# Reading a minibinder interface, side chain by side chain

The target was a CAP domain-containing protein from Methylocaldum.

Target sequence: MEYVMCRFRNPPFIISALILWSGAGLAAQPADAVATITAHNQVRSADGVPPLVWSDELATIATDYAATLEQQGCPRELPHSPASDQGELGENLYWAGPVMWSDGRTEPQQLTPAQVVNSWAAEKANYNYETNSCAPGRMCGHYTQLVWAATTEVGCGYAVCTNNAQVWVCNYRPAGNVTGQSPY

Starting minibinder sequence: MSDDLVIDDIKIEPGNDPIAYVTIYARNRRTGELYSENIDYELDADVEEKYRLALRAALAEARRLERHPRPLPPPGGPRRRVRLDLDALDAAER

Predicted starting complex, target first:
């Protein structure tokens, strides 16, 4: 379905198809590499772990998975990718709902990479390093992947859904969050 | 000058973290200058409940600002973290 946006089929594909493909062509994109790596490395520096480098290969993988989640309608509960489930790559996922204005208007949030990364980093408050454990009922896995000392590369992408929700995917190599190991 | 402060708009930006991100925009009606109150409400709830409670809290805060204006920073200023207290919110909505 690689129909060029200028190729019409008479008459039913016309304006509606063009509008959909304009949105679909920009539905999933890699995250801004400089902003994303800067945000990661600020968190890592604060915890004394070496910096990550950006990987275009991982960004492509993350963007493709964001597109998959977009096709599922940006579900609030985001399943991990097969590569993550199989331990091949680390993975952080973020879901953001639409901006909701007090007059009832909605639109996509204009998230920065720093906002997304800082949302994951906030889980540090739940993490107990001495026991390598997370406070009951809380999540810590996004934070521990952010600061996983042995991880060297990151790439990220995001997609905006028609309901104005969006999903962010970061993939990491080597994978962090290895059972029985601490992040640093 | 604080008598010239009017609430312009409110936005709520929910995510799947336990925070509701709120921005209350205020404008000086005489000069047109825009200011904001930036509040991160600690809310461990589903997104629909976060929106509902965050909107209630934001409206209560907006009414307080209208009744008792105070200096606010330009947009993009610091955010303050607030644990949402439902009993205090119920009282504030009087």
């Amino acid at each position: 379905m690689e129909y060029v946006m200028c190729r019409f089929r008479n008459p039913p594909f016309i304006i509606s198809a063009l509008i959909l493909w304009s949105g679909a062509g920009l539905a999933a994109q890699p995250a801004d590499a400089v902003a994303t790596i800067t945000a990661h490395n600020q968190v890592r520096s604060a915890d004394g772990v070496p910096p990550l480098v950006w990987s275009d290969e991982l960004a492509t993988i993350a963007t493709d998975y964001a597109a998959t989640l977009e096709q599922q309608g940006c579900p609030r509960e985001l399943p991990h990718s097969p590569a993550s489930d199989q331990g091949e790559l680390g993975e952080n996922l973020y879901w953001a709902g639409p901006v909701m204005w007090s007059d009832g208007r909605t639109e996509p949030q204009q998230l920065t990479p720093a906002q997304v990364v800082n949302s994951w980093a906030a889980e540090k408050a739940n993490y107990n390093y001495e026991t390598n454990s997370c406070a009951p009922g809380r999540m810590c896995g996004h934070y521990t992947q952010l600061v996983w000392a042995a991880t060297t590369e990151v790439g990220c992408g995001y997609a905006v859904c028609t309901n104005n929700a969006q999903v962010w995917v970061c993939n990491y190599r080597p994978a962090g969050n290895v059972t029985g190991q601490s992040p640093y | 000058m604080s008598d010239d402060l009017v609430i312009d708009d409110i936005k709520i930006e929910p995510g799947n973290d336990p925070i509701a991100y709120v921005t209350i925009y205020a404008r000086n009606r005489r000069t047109g200058e825009l200011y904001s109150e930036n509040i991160d409400y600690e809310l461990d709830a589903d997104v629909e409940e976060k929106y509902r409670l965050a909107l209630r809290a934001a409206l209560a805060e907006a009414r307080r600002l209208e009744r008792h204006p105070r200096p606010l920073p330009p947009p993009g200023g610091p955010r303050r973290r607030v644990r949402l207290d439902l009993d205090a919110l119920d009282a504030a909505e009087r």

Nothing here was measured in the lab: the structures and the effects on binding are all computational predictions.

## The loop after strand 1 and its neighbors

The first variant was N16->A/D46->E, and the reference it faced was the starting design. Its predicted binding was far weaker. In the reference, the binder's loop residue N16 lay against the target's W95 and hydrogen bonded to its backbone, partly through its own main chain. Binder D46, in another loop, only grazed target R76. The variant could not be placed on the target reliably, so its contacts were unknown. Removing the asparagine amide is a plausible cause, but the two mutations were never tested apart.

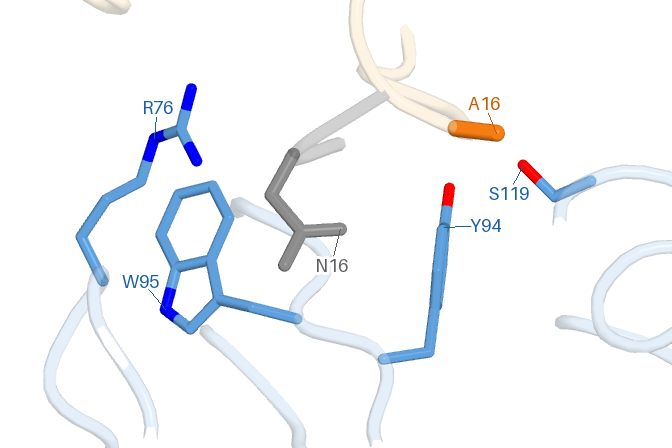
N16->A, with the variant laid onto the earlier pose near target R76, Y94, W95 and S119; the old side chain is gray, the new one orange and the target's residues blue. Each close-up shows one of several predicted models, with close polar atoms joined by dashes; some don't hold up in repeat predictions, and the text doesn't count them.

What Y25->E produced was weaker predicted binding. Y25, on the binder's second strand, rested against the target's W101. Glutamate still reached that tryptophan, though the binder shifted position. An aromatic ring offers a broad, mostly nonpolar face, and a flexible, charged side chain was probably a poor substitute.

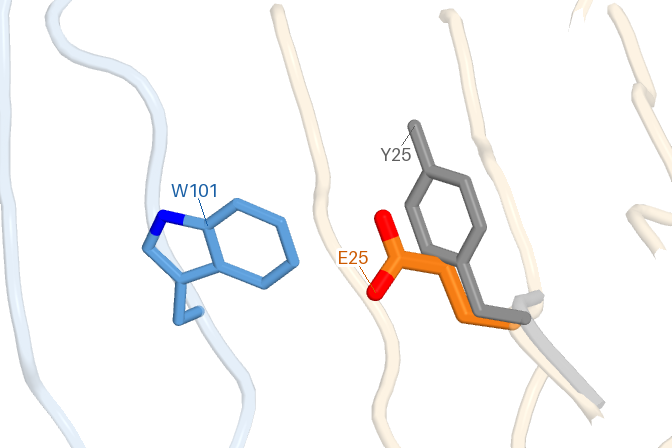
Y25->E beside target W101.

Predicted affinity for the G15->E variant went down sharply. G15, in the loop after strand 1, skimmed the target's Y94, W95, A96 and G97. With glutamate there, no dependable model of the complex emerged. A glycine can matter despite making little contact, because it lets a chain turn tightly and approach closely. A long side chain may simply not have fitted.

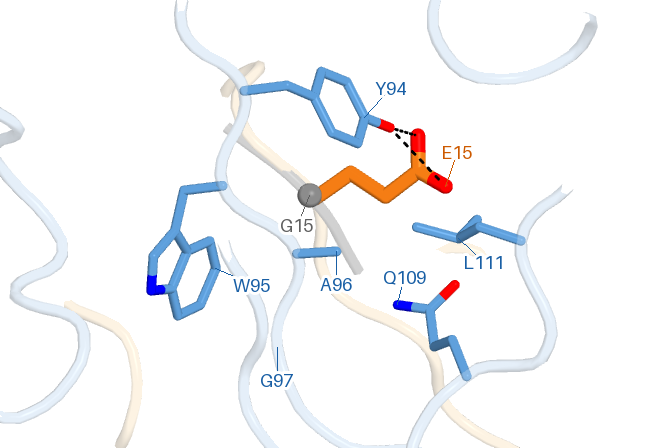
G15->E near target Y94, W95, A96, G97, Q109 and L111.

D17->T appeared, in the prediction, to render the binder far less potent than the reference. D17, further along the same loop, hydrogen bonded to S119 on a target helix. Threonine can form hydrogen bonds too, but it is uncharged and branches next to the backbone, so it may have suited neither the serine nor the loop's shape. The variant's placement was too uncertain to check either idea.

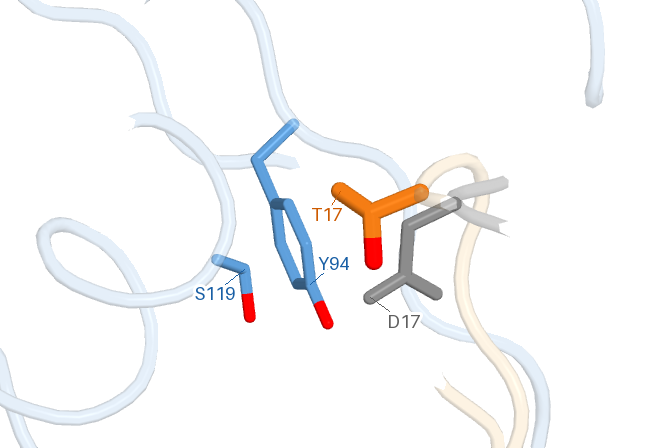
D17->T near target Y94 and S119.

## Strand 1 and the turn beyond it

The I10->Y/K11->L variant's modelled grip on the target was much looser than before. Both positions lay on the binder's first strand, which paired with the target backbone to backbone. I10 used its main chain to bond with target S102, while K11 lay across target V99 and W101. Leucine might seem a natural partner for those two, but the long stem of lysine already supplies nonpolar surface. The variant had no trustworthy pose, and neither mutation could be singled out.

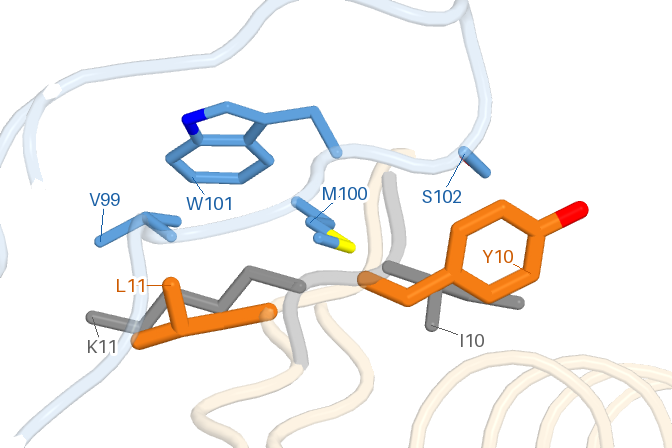
I10->Y/K11->L, with the variant laid onto the earlier pose beside target V99, M100, W101 and S102.

G15->L was likely a major setback. Where glycine had skimmed target residues 94 to 97, leucine only brushed Y94 and Q109, and the binder moved. Its neighbors suffered: binder P14 lost its backbone bond to target G97, and binder N16 lost its hydrogen bonding to W95. New contacts from binder I10 to S102 and from Y51 to P98 did not compensate. Since charged and nonpolar replacements had both fared badly, size looked like the shared problem.

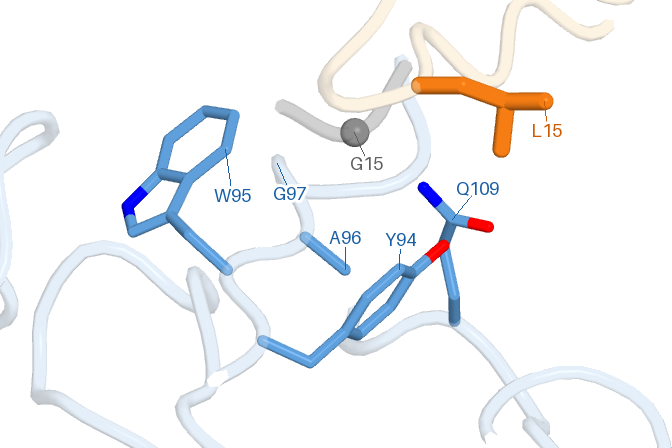
G15->L near target Y94, W95, A96, G97 and Q109.

## Helix 1 and the flanking strands

So, the Y51->W variant versus the reference: the variant was predicted to bind far more weakly. Y51, on the binder's first helix, sat against target M100. Tryptophan kept that contact, the pose changed, and binder N16 even gained a hydrogen bond to target R76. The larger ring may have nudged the binder out of its best position, but the contacts did not explain a drop this large.

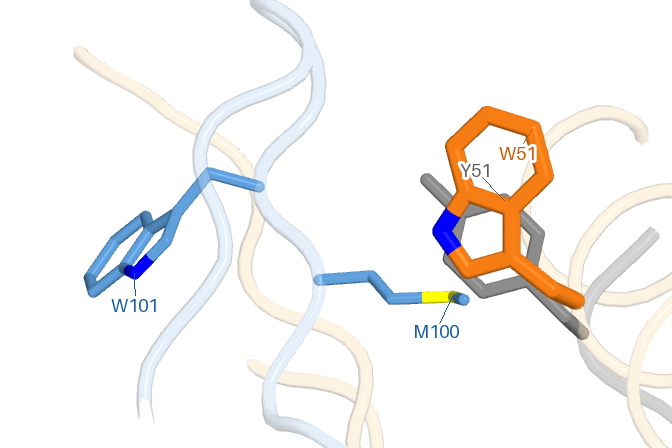
Y51->W beside target M100 and W101.

What E13->L/Y51->P produced was weaker binding in the model. On strand 1, E13 had touched target V99 and Q109, whereas leucine touched only Q109. Proline at 51 still met M100. As the binder shifted, its I10 and L55 settled against S102 and its I12 against M100, but the backbone bonds from P14 to G97 and from N16 to W95 disappeared. Proline tends to disturb helices, although either mutation could have unseated the loop.

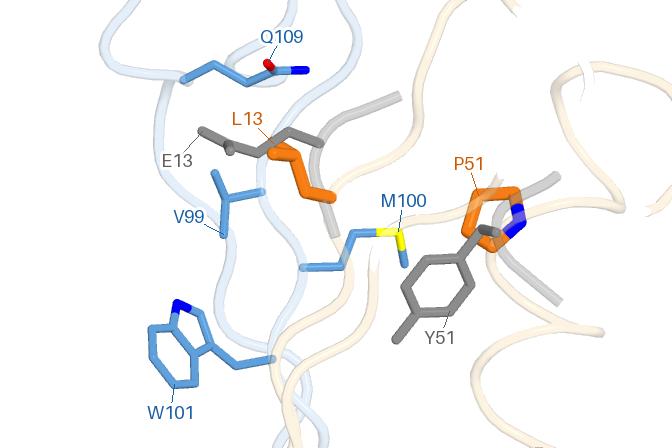
E13->L/Y51->P near target V99, M100, W101 and Q109.

Predicted affinity for the D44->E variant stayed about the same. D44, on the binder's third strand, formed a salt bridge with target R138, and glutamate preserved it despite a shift in pose. Arginine is long and flexible, so the charge here probably mattered more than the exact reach. With no gain, the starting design remained the reference.

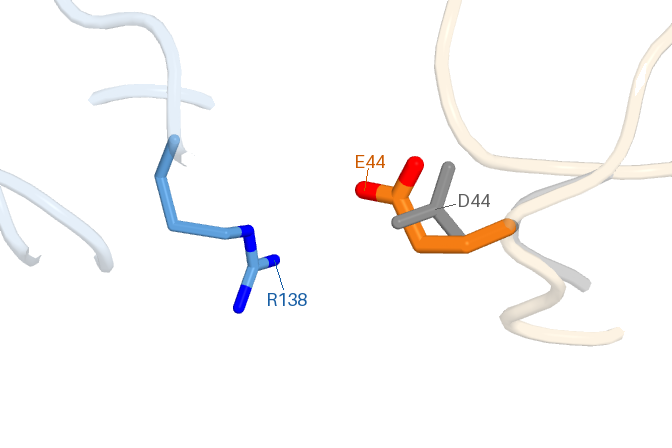
D44->E opposite target R138.

## Along strand 1 and into the loop

D9->N/G15->S seemed, by the calculation, to render the binder more potent than the reference. On strand 1, D9 had a mixed environment: it touched target W101, bonded to S102 and formed a salt bridge with R105, but it also sat near the like-charged D103. Neutral asparagine gave up the salt bridge, kept the W101 and S102 contacts, and added hydrogen bonds to D103 and the S102 backbone. Its amide can donate a hydrogen bond to the very carboxylate that aspartate would repel.

Serine at 15 skimmed the same target residues as glycine had. In the adjusted pose, binder P14 pressed against G97 and binder D17 bonded to Y94, while N16 traded a hydrogen bond with the W95 backbone for one with the R76 backbone. Relief of charge repulsion is an appealing explanation, but the gain belonged to the pair. Both mutations were carried forward as the new reference.

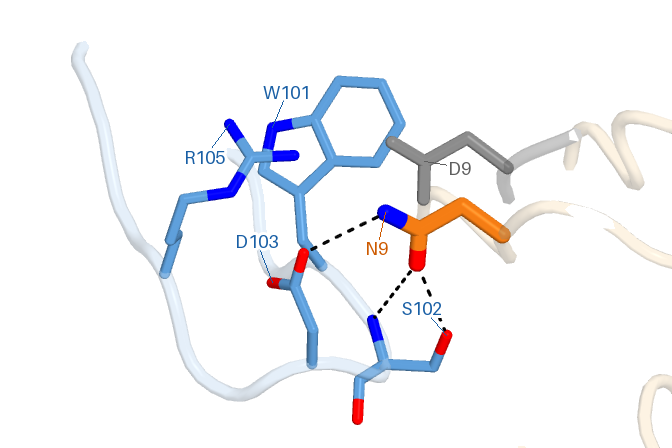
D9->N among target W101, S102, D103 and R105.

The P14->F variant's predicted grip was about as tight as before. At the start of the binder's loop, proline had leaned on target G97 and M100. Phenylalanine met W95 instead and kept the main-chain bonds to G97 and Q109. Binder S15 gained contact with Y94 and N16 bonded to R76, but D17 let go of Y94 and S119. Gains and losses may have cancelled, and the mutation was not kept.

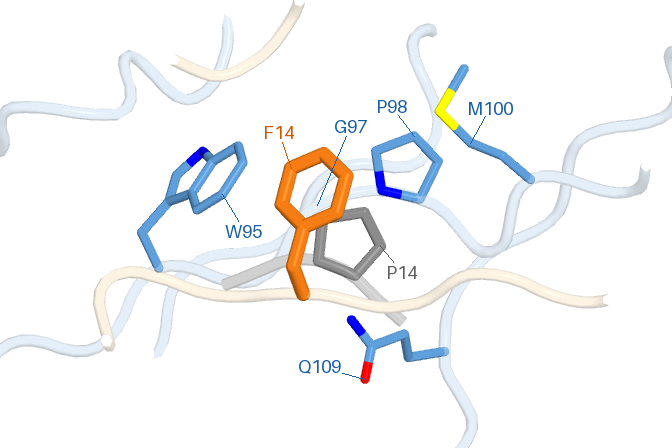
P14->F near target W95, G97, P98, M100 and Q109.

E13->D was likely a serious setback. Aspartate kept the charge and, like glutamate in this reference, touched target Q109. Yet the binder shifted, its P14 lost both contact and backbone bonding with G97, and its N16 lost the bond to the R76 backbone. Aspartate is shorter and less comfortable in a strand. With leucine at 13 the G97 bond had also vanished, albeit alongside another mutation, hinting that glutamate helped position the loop.

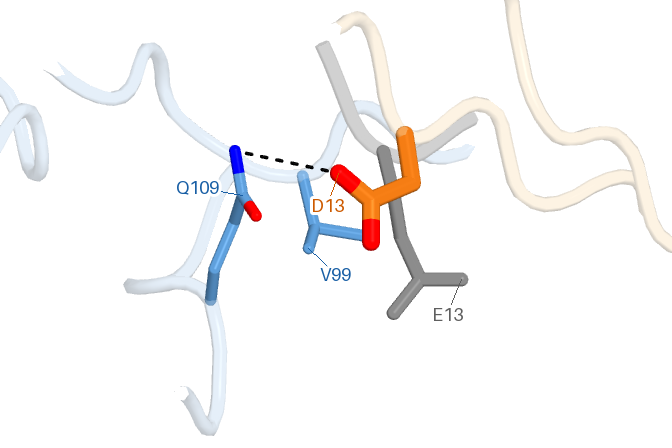
E13->D, with the old binder laid onto the new pose beside target V99 and Q109.

## The surface around target Y94 and W95

So, D17->I against the reference: the variant was expected to bind more weakly. Binder D17 had rested on target Y94 and hydrogen bonded to both Y94 and S119. Isoleucine cannot bond to those hydroxyls and hardly reached either residue. The binder also lost its P14 contact with G97 and its N16 bond to R76. It gained S15 contact with Y94 and bonds from N16 and Y51 to the backbones of W95 and P98, apparently too little to replace a well-placed carboxylate.

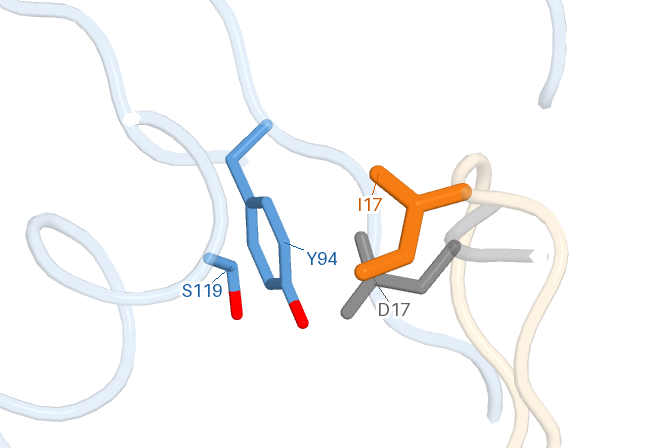
D17->I near target Y94 and S119.

What S15->T/D17->E produced was much weaker computed binding. Each mutation added just one carbon to the binder's loop. Threonine pressed on target A96, which serine had only skimmed. Glutamate lost the hydrogen bonds to Y94 and S119, merely grazing the latter, and binder P14 came away from G97. The blame could not be divided, but the result fitted limited room at 15 and a need for aspartate's particular geometry at 17.

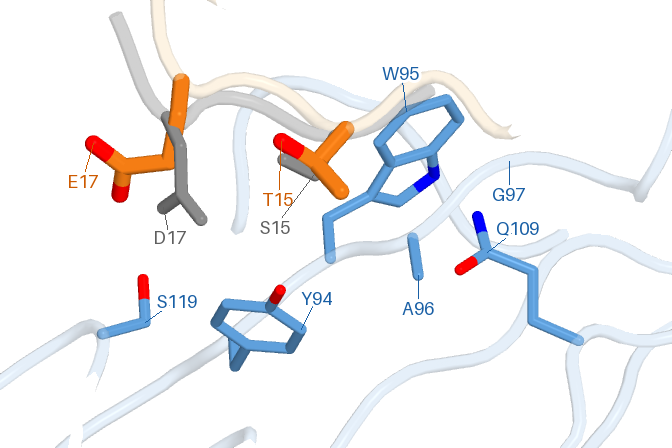
S15->T/D17->E near target Y94, W95, A96, G97, Q109 and S119.

Predicted affinity for the Y25->I/V47->R variant went down. Isoleucine on the binder's second strand still touched target W101, though without a ring. On helix 1, V47 had nestled against target R76 and W95, and arginine exchanged those contacts for a salt bridge with target E77. Binder P14 and S15 gained contact with W95 and Y94 respectively, while N16 lost its bond to the R76 backbone. Either mutation could have been responsible, but a new salt bridge was evidently no guarantee of a gain.

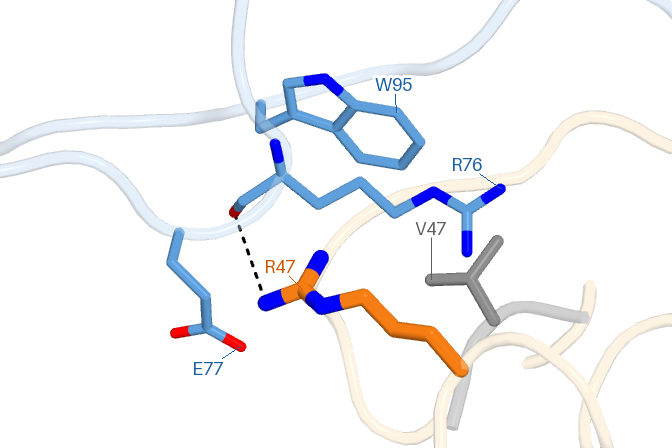
V47->R near target R76, E77 and W95.

P14->V rendered the binder more potent than the reference, according to the prediction. Valine gave up proline's close fit against target G97 and M100 but preserved the main-chain bonds to G97 and Q109. Binder S15 settled against Y94 and binder Y51 bonded to the P98 backbone, while D17 stopped leaning on Y94 yet kept its hydrogen bonds. Those gains had also appeared with D17->I, so they could not be the whole story. Valine may have let the loop adjust without pulling D17 away, as had happened with phenylalanine. The mutation was kept.

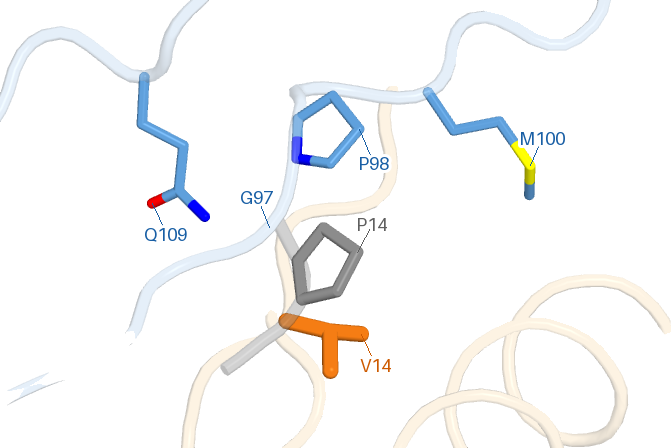
P14->V near target G97, P98, M100 and Q109.

## What this target wants

The best design overall was D9->N/P14->V/G15->S. It was predicted to bind far better than the starting design, with a confidently modelled interface.

Final sequence: MSDDLVIDNIKIEVSNDPIAYVTIYARNRRTGELYSENIDYELDADVEEKYRLALRAALAEARRLERHPRPLPPPGGPRRRVRLDLDALDAAER

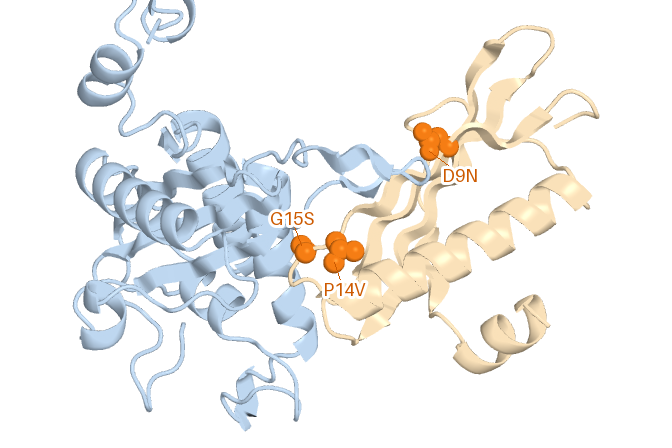
The whole final complex, with the target in pale blue, the binder in pale orange and the side chains that differ from the start as orange spheres.

The predictions favored a binder whose first strand and following loop tracked the target's backbone, pairing binder I10 with S102, I12 with M100, V14 with G97 and N16 with W95. Along the strand, they favored keeping K11 over V99 and W101 and a full-length glutamate at 13. A neutral amide at 9 suited the target's D103, although it was only tested together with serine at 15.

In the loop, the models preferred valine at 14 and tolerated proline or phenylalanine. Position 15 appeared to need something as small as glycine or serine. Asparagine at 16 and aspartate at 17 supplied the polar anchors, and every variant that replaced either was predicted to bind less well.

Around that core, the predictions favored retaining binder Y25 against W101, Y51 against M100 and a compact nonpolar V47 beside R76 and W95, with either acidic residue at 44 facing R138. They argued against bulk at 15, tryptophan at 51, aspartate at 13, and changes that pulled the loop away from the target's backbone, even when new contacts appeared elsewhere.